Mutations in a nanobody designed against PqqD

The target is coenzyme PQQ synthesis protein D (PqqD) from Nocardia.

Target sequence: MTPKQLADISVALQPHAVCRRTTSGLTMLFDRAKGVMYELNESASAIVELLSTDPMPVGQIVDTLCAQFEAPSEEIAADVQVFVDDFLEAGMLKTS

Starting nanobody (numbered sequentially along the chain): EVQLVESGGGLVQAGGSLRLSCVASGIIEKNSTLAWYRQPPGNERDWVATIMANAKLYADSVKGRFTVSRDNAKNTLYLQMNSLEPEDTATYYCWDYRNRIWGQGTLVTVSS

Folding the sequences together gives this model.
Amino acid sequence: MTPKQLADISVALQPHAVCRRTTSGLTMLFDRAKGVMYELNESASAIVELLSTDPMPVGQIVDTLCAQFEAPSEEIAADVQVFVDDFLEAGMLKTS
Amino acid sequence: EVQLVESGGGLVQAGGSLRLSCVASGIIEKNSTLAWYRQPPGNERDWVATIMANAKLYADSVKGRFTVSRDNAKNTLYLQMNSLEPEDTATYYCWDYRNRIWGQGTLVTVSS
């Protein structure tokens, strides 16, 4: 899936994916179906928090993080693409 | 053509610490998923920890005591092991999910 094609797709957390923010500000993502806990880094924590309430187009996720992290937009887009690919494969995300 | 070499194992007293390294001979992509496993004497390999591009995962038995990390510039995966217990005695292996290769292992022995 190319970055342009991904930008228009909305993603959501699966119902069994539960997030919890820690006191450090990072997010833990728990897979209730498999009993596995993911300790997320800063960018992945931000993505999961955006998705915690509603599905969101990937392009909107990228735009939101660009305002937050002040990194080059192409680096943020690449990080979001990796996150989406990895967690779709892990069964923690779905397209909507 | 990627080969993995573990090092840093040895004999340590209970409560001690060790840092294991796993160096790749080829280029490890910065987004690769890599893992540590261990094989206690006479037993099967057990999963210990995994590092993904944006996440880390730990087996319950090591959570809070072990930390996985990597240095992409050095093609190196690390396992920092603190508060070691005799039950941590094992040969430790690194695993590359993409290339499906194991290292040759490094022995950790924790004495009481």
């Amino acid at each position: 899936m190319t970055p342009k094609q991904l930008a228009d797709i909305s993603v959501a957390l699966q119902p069994h994916a539960v997030c919890r923010r820690t006191t450090s500000g990072l997010t833990m993502l728990f897979d209730r179906a498999k009993g596995v806990m993911y300790e997320l880094n800063e960018s992945a924590s931000a993505i999961v928090e955006l998705l915690s309430t509603d599905p969101m187009p990937v392009g909107q996720i990228v735009d939101t993080l660009c305002a937050q992290f002040e990194a080059p937009s192409e680096e943020i887009a690449a990080d979001v693409q990796v996150f989406v690919d990895d967690f779709l494969e892990a069964g923690m995300l779905k397209t909507s | 053509e990627v080969q993995l070499v573990e090092s840093g194992g040895g004999l340590v007293q209970a409560g001690g610490s060790l840092r294991l390294s796993c160096v790749a001979s080829g280029i490890i992509e910065k987004n690769s998923t890599l893992a540590w496993y261990r094989q206690p004497p006479g037993n099967e390999r057990d999963w210990v920890a995994t590092i993904m591009a944006n996440a880390k995962l730990y087996a319950d038995s090591v959570k809070g005591r072990f930390t996985v990390s990597r240095d992409n510039a050095k093609n190196t995966l690390y396992l920092q092991m603190n508060s070691l217990e005799p039950e941590d005695t094992a040969t430790y292996y690194c695993w590359d999910y993409r290339n499906r290769i194991w290292g040759q292992g490094t022995l950790v022995t924790v004495s009481s």

All structures and binding outcomes here come from computation, not from experiment.

Against the starting design, the initial baseline, Asn54Ile + Lys56Leu in the nanobody's CDR2 gives a large predicted loss. Baseline Asn54 hydrogen-bonds to target Asn41 through both backbone and side chain, and Lys56 pairs its backbone with target Glu39. Isoleucine cannot supply the side-chain bond, which may matter, but the mutant has no reliable modelled placement.

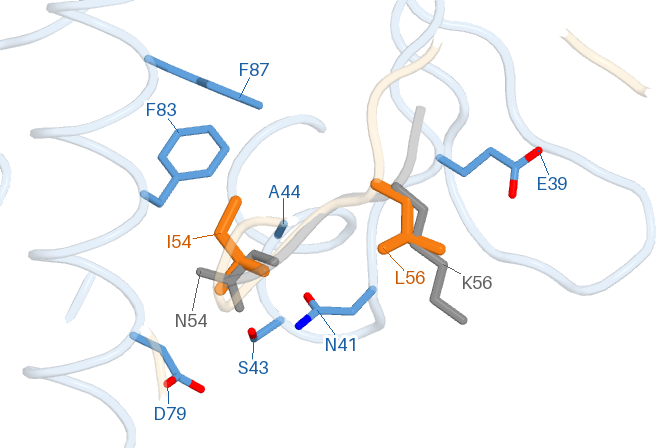
Asn54Ile + Lys56Leu near target Glu39 and Asn41, with old side chains gray, new ones orange and target residues blue. In every panel, a dashed line is a polar contact in that particular model; the description keeps to bonds found in a majority of the models.

A large loss is also predicted for Asn54Tyr + Lys56Glu + Tyr58Phe. Baseline Tyr58 rests against target Glu39, on a β-strand. Glu56 could bring like charges together there, and Tyr54 adds considerable bulk, though neither explanation can be checked without a dependable complex.

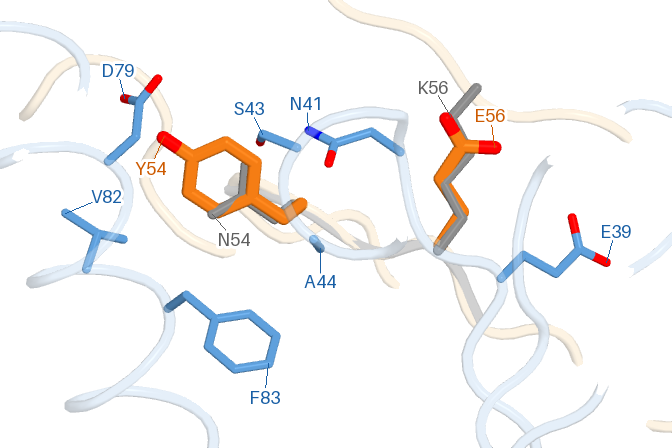
Asn54Tyr + Lys56Glu overlaid on the baseline pose, near target Glu39 and Asn41.

Asn31Gln + Asn54Arg produces a large predicted loss. Baseline Asn31, in CDR1, touches Val82 on a target helix. Both side chains grow longer and one gains a charge, and the model no longer positions the nanobody with confidence.

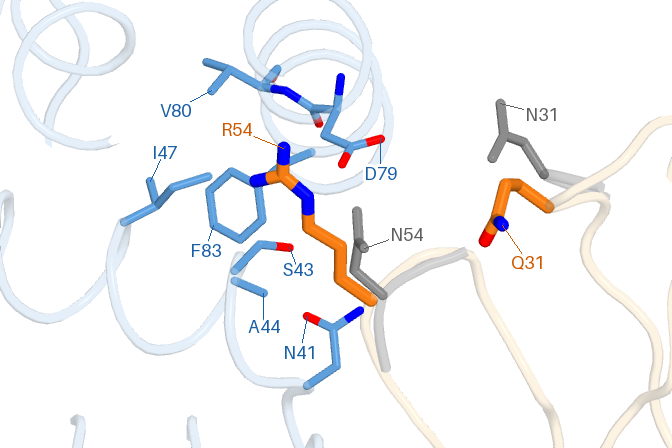
Asn31Gln + Asn54Arg overlaid on the baseline pose, near target Asn41, Asp79 and Phe83.

For Met52Glu + Ala53Pro, the predicted loss is large. Baseline Met52 lies against target Tyr38, Asp86 and Phe87, while Ala53 only grazes the target. A carboxylate probably suits this aromatic and acidic patch poorly, and proline may distort CDR2; the mutant's placement is uncertain.

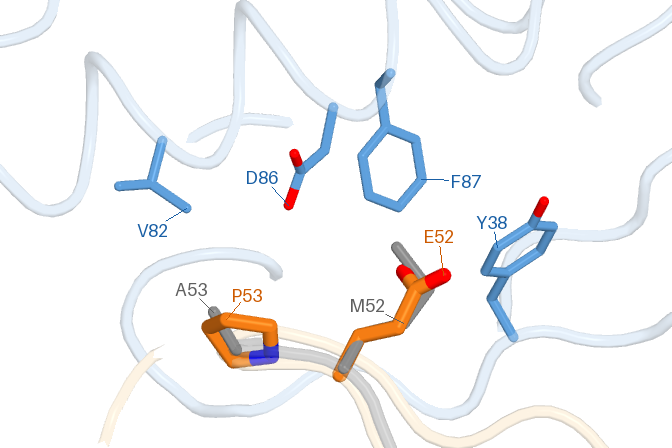
Met52Glu + Ala53Pro near target Tyr38, Asp86 and Phe87.

Asn31Val + Ala55Phe brings a large predicted loss. In the baseline, these positions touch target Val82 and Tyr38, respectively. Alanine may occupy a space too small for a phenyl ring, although no trustworthy complex emerges to show a clash.

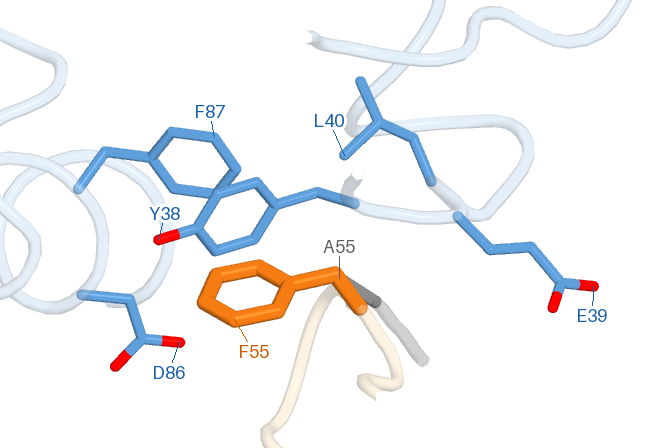
Ala55Phe near target Tyr38, Leu40 and Phe87.

With Asn54Asp + Ala55Gly, a large loss is predicted. Aspartate lacks the amide donor that Asn54 offers near target Asn41, and glycine removes the methyl group touching target Tyr38. Either could contribute, but the new contacts are unresolved.

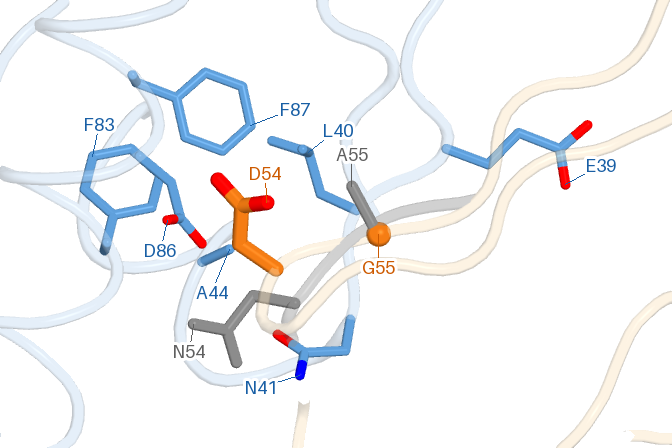
Asn54Asp + Ala55Gly overlaid on the baseline pose, near target Leu40 and Asn41.

Asn31Asp + Asn54Thr + Leu57Phe leads to a large predicted loss. Baseline Leu57 covers target Val36 and Tyr38. The mutant enlarges that side chain, replaces the amide at 54 and adds an acid facing an already acidic target helix. With no credible docking, the cause stays open.

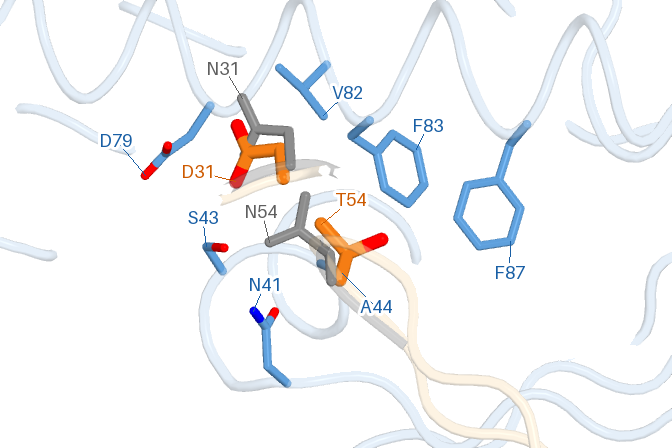
Asn31Asp + Asn54Thr overlaid on the baseline pose, near target Asn41, Asp79 and Val82.

The prediction for Asn54Arg + Lys56Phe is a large loss. Arginine replaces the compact amide at target Asn41, and a ring replaces the lysine beside target Glu39. Both Arg54 mutants lack a settled placement, suggesting a poor fit despite nearby target Asp79, though each carries another mutation.

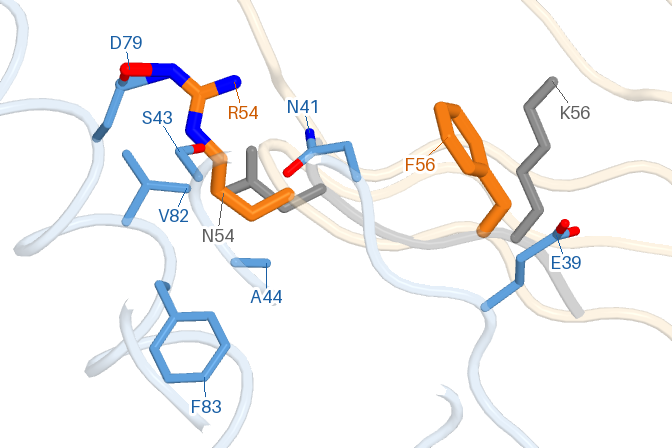
Asn54Arg + Lys56Phe near target Glu39, Asn41 and Asp79.

Asn54Gln + Lys56Thr yields a predicted gain and becomes the baseline. Gln54 gives up the side-chain hydrogen bond to target Asn41 but keeps the backbone bond and packing there. One methylene longer than asparagine, it now hydrogen-bonds to target Ser43 and the backbone of Asp79 and Phe83, and leans on Phe83. Thr56, a residue well suited to strands, preserves the pairing with target Glu39, and nanobody Ala55 gains contact with target Leu40. The amide's longer reach is a plausible explanation, although the mutations are not separated.

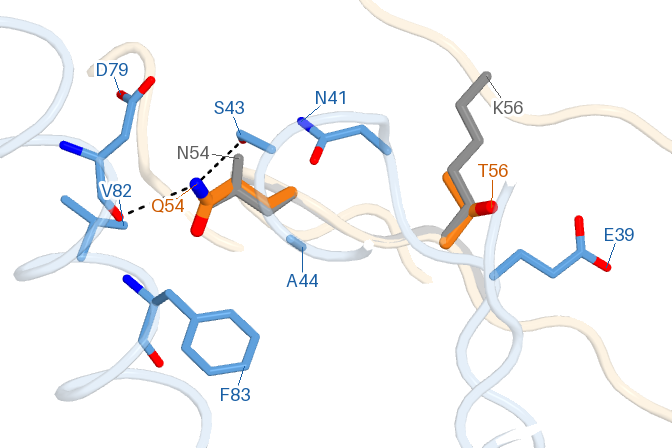
Asn54Gln + Lys56Thr near target Glu39, Asn41, Ser43, Asp79 and Phe83.

Leu57Ala + Arg100Asp incurs a large predicted loss. Ala57 still touches target Tyr38 but no longer reaches Val36, and nanobody Asn31 leaves target Val82. New contacts, from nanobody Ala55 to target Phe87 and nanobody Lys63 to target Met37, apparently do not compensate. Position 100, in CDR3, has no stable contact in either form.

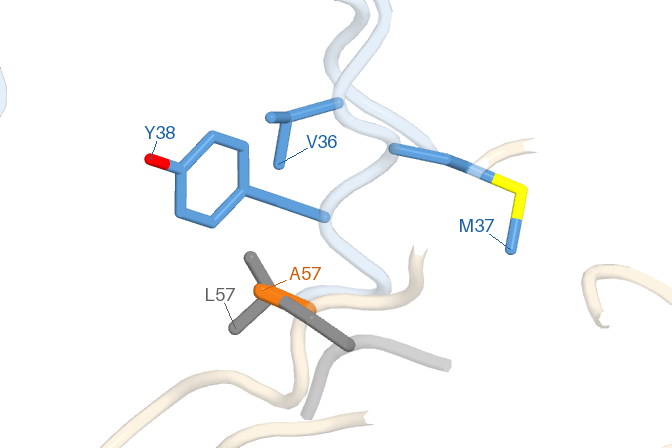
Leu57Ala near target Val36, Met37 and Tyr38.

A gain is predicted for Glu29Asp + Tyr97Lys + Asn99Arg, which is carried forward as the baseline. Tyr97, in CDR3, had no persistent target contact, whereas Lys97 forms a salt bridge with target Glu89. Positions 29 and 99 make no steady contact before or after. The bridge is the most visible explanation, though Arg99 could also help by adding positive charge toward an acidic surface.

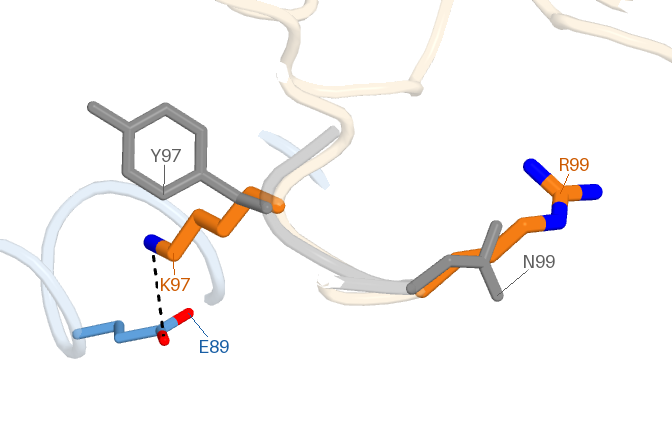
Tyr97Lys + Asn99Arg with target Glu89.

Ser32Gly + Leu57Ala results in a predicted loss. In this baseline, Leu57 contacts only target Tyr38, as does Ala57, and CDR1 position 32 has no lasting contact either way. The contacts leave the loss unexplained; less nonpolar cover or a looser loop may contribute.

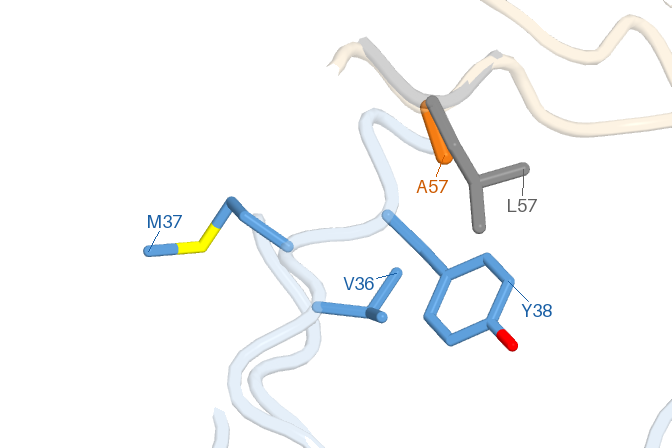
Leu57Ala beside target Val36, Met37 and Tyr38.

For Gln54Asn + Leu57Ala, the model predicts a loss. Asn54 hydrogen-bonds to target Asn41 and Asp79 but lacks glutamine's contacts with Ser43 and Phe83, consistent with its shorter reach. Ala57 stays on target Tyr38. Nanobody Ala55 shifts from target Tyr38 to Phe87, Trp47 meets target Val36, and Tyr58 pairs its backbone with target Met37. Because Ala57 is also present, the loss cannot be assigned to the reversion.

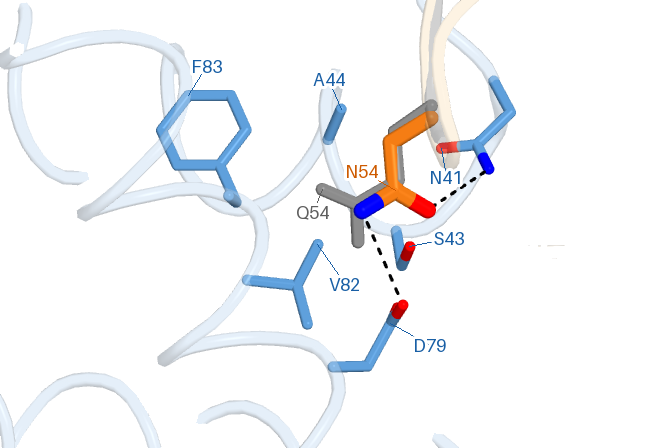
Gln54Asn near target Asn41, Ser43, Asp79 and Phe83.

Leu57Ala + Arg98Ala gives a predicted loss. Ala57 retains target Tyr38, and CDR3 position 98 has no stable contact before or after. The same rearrangement of nanobody Trp47, Ala55 and Tyr58 appears, suggesting that shortening Leu57 can let the interface shift without improving it.

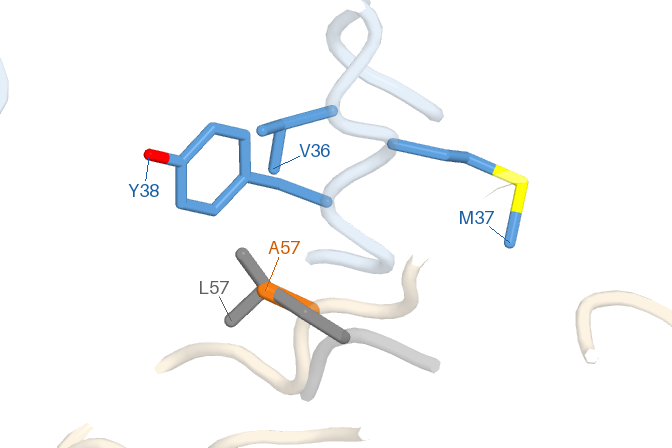
Leu57Ala next to target Val36, Met37 and Tyr38.

On the current baseline, Leu57Ala + Arg100Asp shows a predicted loss. Ala57 still meets target Tyr38 and position 100 remains without steady contact, but nanobody Gln54 loses its hydrogen bond to the backbone of target Phe83. Every Ala57 mutant falls below its baseline, which points to a role for leucine's bulk, although the mutation never occurs alone.

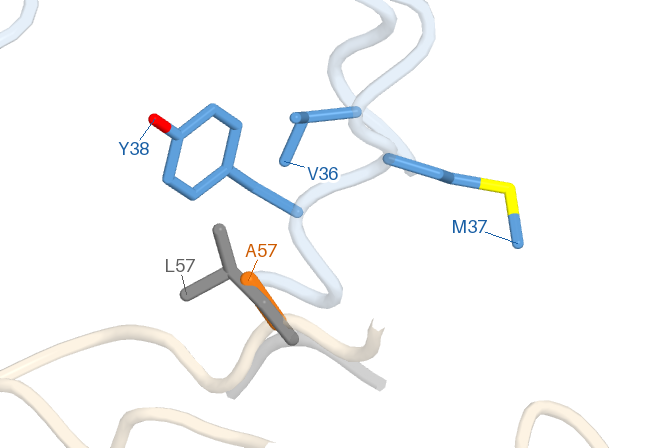
Leu57Ala with target Val36, Met37 and Tyr38.

Met52Lys + Gln54Ile causes a large predicted loss. Lys52 only brushes target Asp86, abandoning methionine's packing against Tyr38 and Phe87. Ile54 keeps the backbone bond to target Asn41 and rests on Phe83 and Phe87, but cannot make glutamine's side-chain hydrogen bonds. The contact of nanobody Asn31 with target Val82 and the Lys97 salt bridge also disappear. Nanobody Ala53 gains a hydrogen bond to target Asn41, and Tyr58 engages target Met37, seemingly too little to offset the misplaced polar and nonpolar groups.

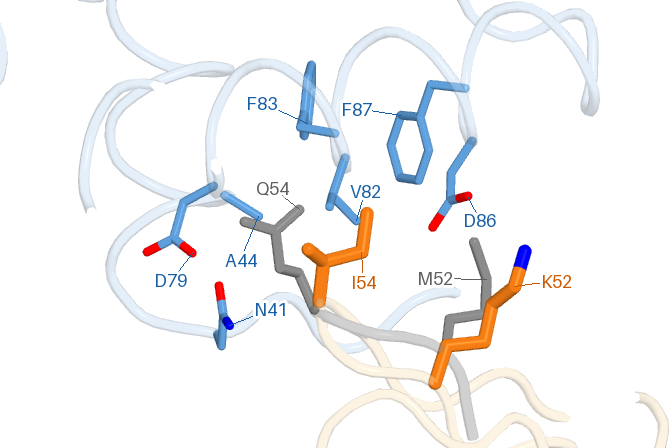
Met52Lys + Gln54Ile near target Asn41, Phe83, Asp86 and Phe87.

A large predicted loss follows Ala53Val + Leu57Ile. Val53 packs against target Val82, which alanine only skimmed, while nanobody Asn31 loses its contact there. Ile57 touches target Val36 as well as Tyr38. These contacts do not account for so large a loss; the β-branched side chains may strain CDR2.

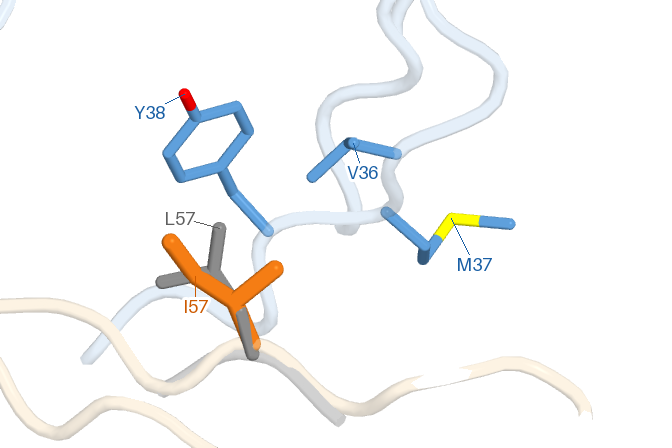
Leu57Ile near target Val36, Met37 and Tyr38.

Ala53Thr + Ala55Lys + Thr56Tyr registers a large predicted loss. Baseline Ala55 nestles against target Tyr38 and Leu40, beside the backbone pairing of Thr56 with target Glu39. All three replacements add bulk, and Lys55 brings charge to a nonpolar spot. Crowding is plausible, but the model finds no convincing arrangement.

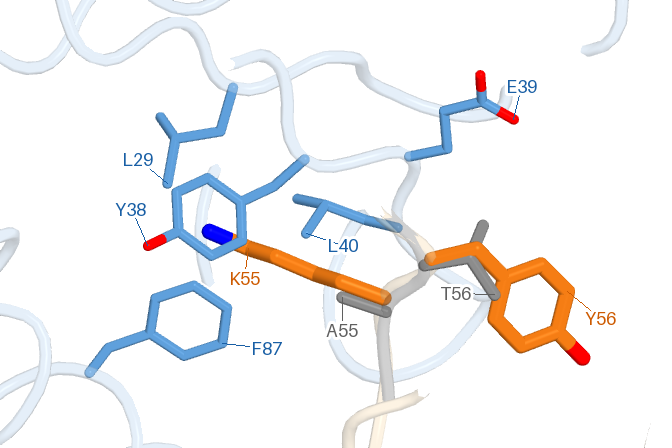
Ala55Lys + Thr56Tyr overlaid on the baseline pose, near target Tyr38, Glu39 and Leu40.

With Asn31Gly + Ala55Asp + Leu57Gly, the predicted loss is large. The glycines remove side chains that touched target Val82 and Tyr38, and Asp55 places an acid where alanine met target Tyr38 and Leu40. Lost packing and a buried charge could both contribute, though the complex is too uncertain to tell.

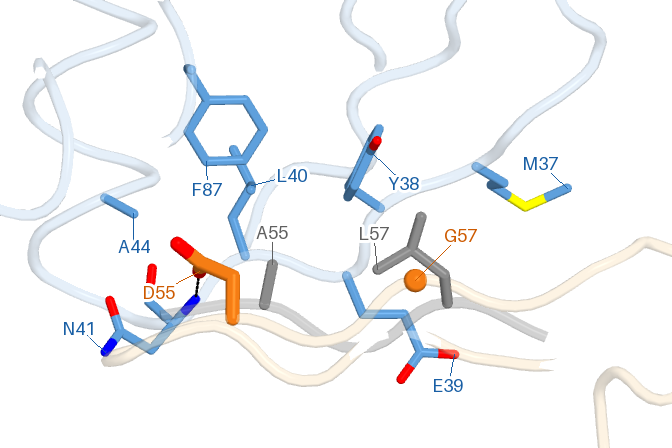
Ala55Asp + Leu57Gly near target Tyr38, Leu40 and Phe87.

The best design overall carries Glu29Asp + Asn54Gln + Lys56Thr + Tyr97Lys + Asn99Arg. It shows a large predicted gain over the start, with a confidently modelled interface.

Final nanobody: EVQLVESGGGLVQAGGSLRLSCVASGIIDKNSTLAWYRQPPGNERDWVATIMAQATLYADSVKGRFTVSRDNAKNTLYLQMNSLEPEDTATYYCWDKRRRIWGQGTLVTVSS

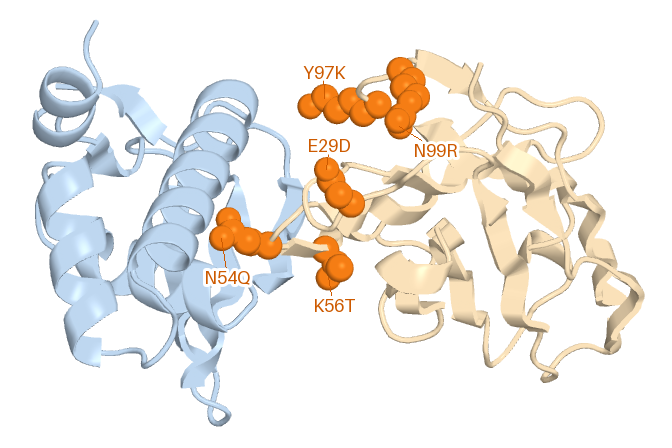
The final complex, with the target pale blue, the nanobody pale orange and side chains that differ from the start as orange spheres.

The predictions favor a binder whose CDR2 runs along the target's strand and adjoining loop, with backbone bonds from position 56 to target Glu39 and from 54 to target Asn41. At nanobody position 54, they favor glutamine, a neutral amide long enough to reach target Ser43, Asp79 and Phe83, here paired with Thr56. Nonpolar packing comes from Met52 against target Tyr38, Asp86 and Phe87, a small Ala55 against target Tyr38 and Leu40, and Leu57 on target Tyr38. Nanobody Tyr58 rests on target Glu39, and Asn31 on target Val82. At the edges, nanobody Lys30 and Lys97 form salt bridges with target Asp79 and Glu89, respectively.

The predictions disfavor charge at nanobody positions 52, 54 and 55, larger residues at 53 and 55, and shortening or otherwise replacing Leu57. Because every mutant combines changes, these preferences are inferred from combinations and are not established for any single position.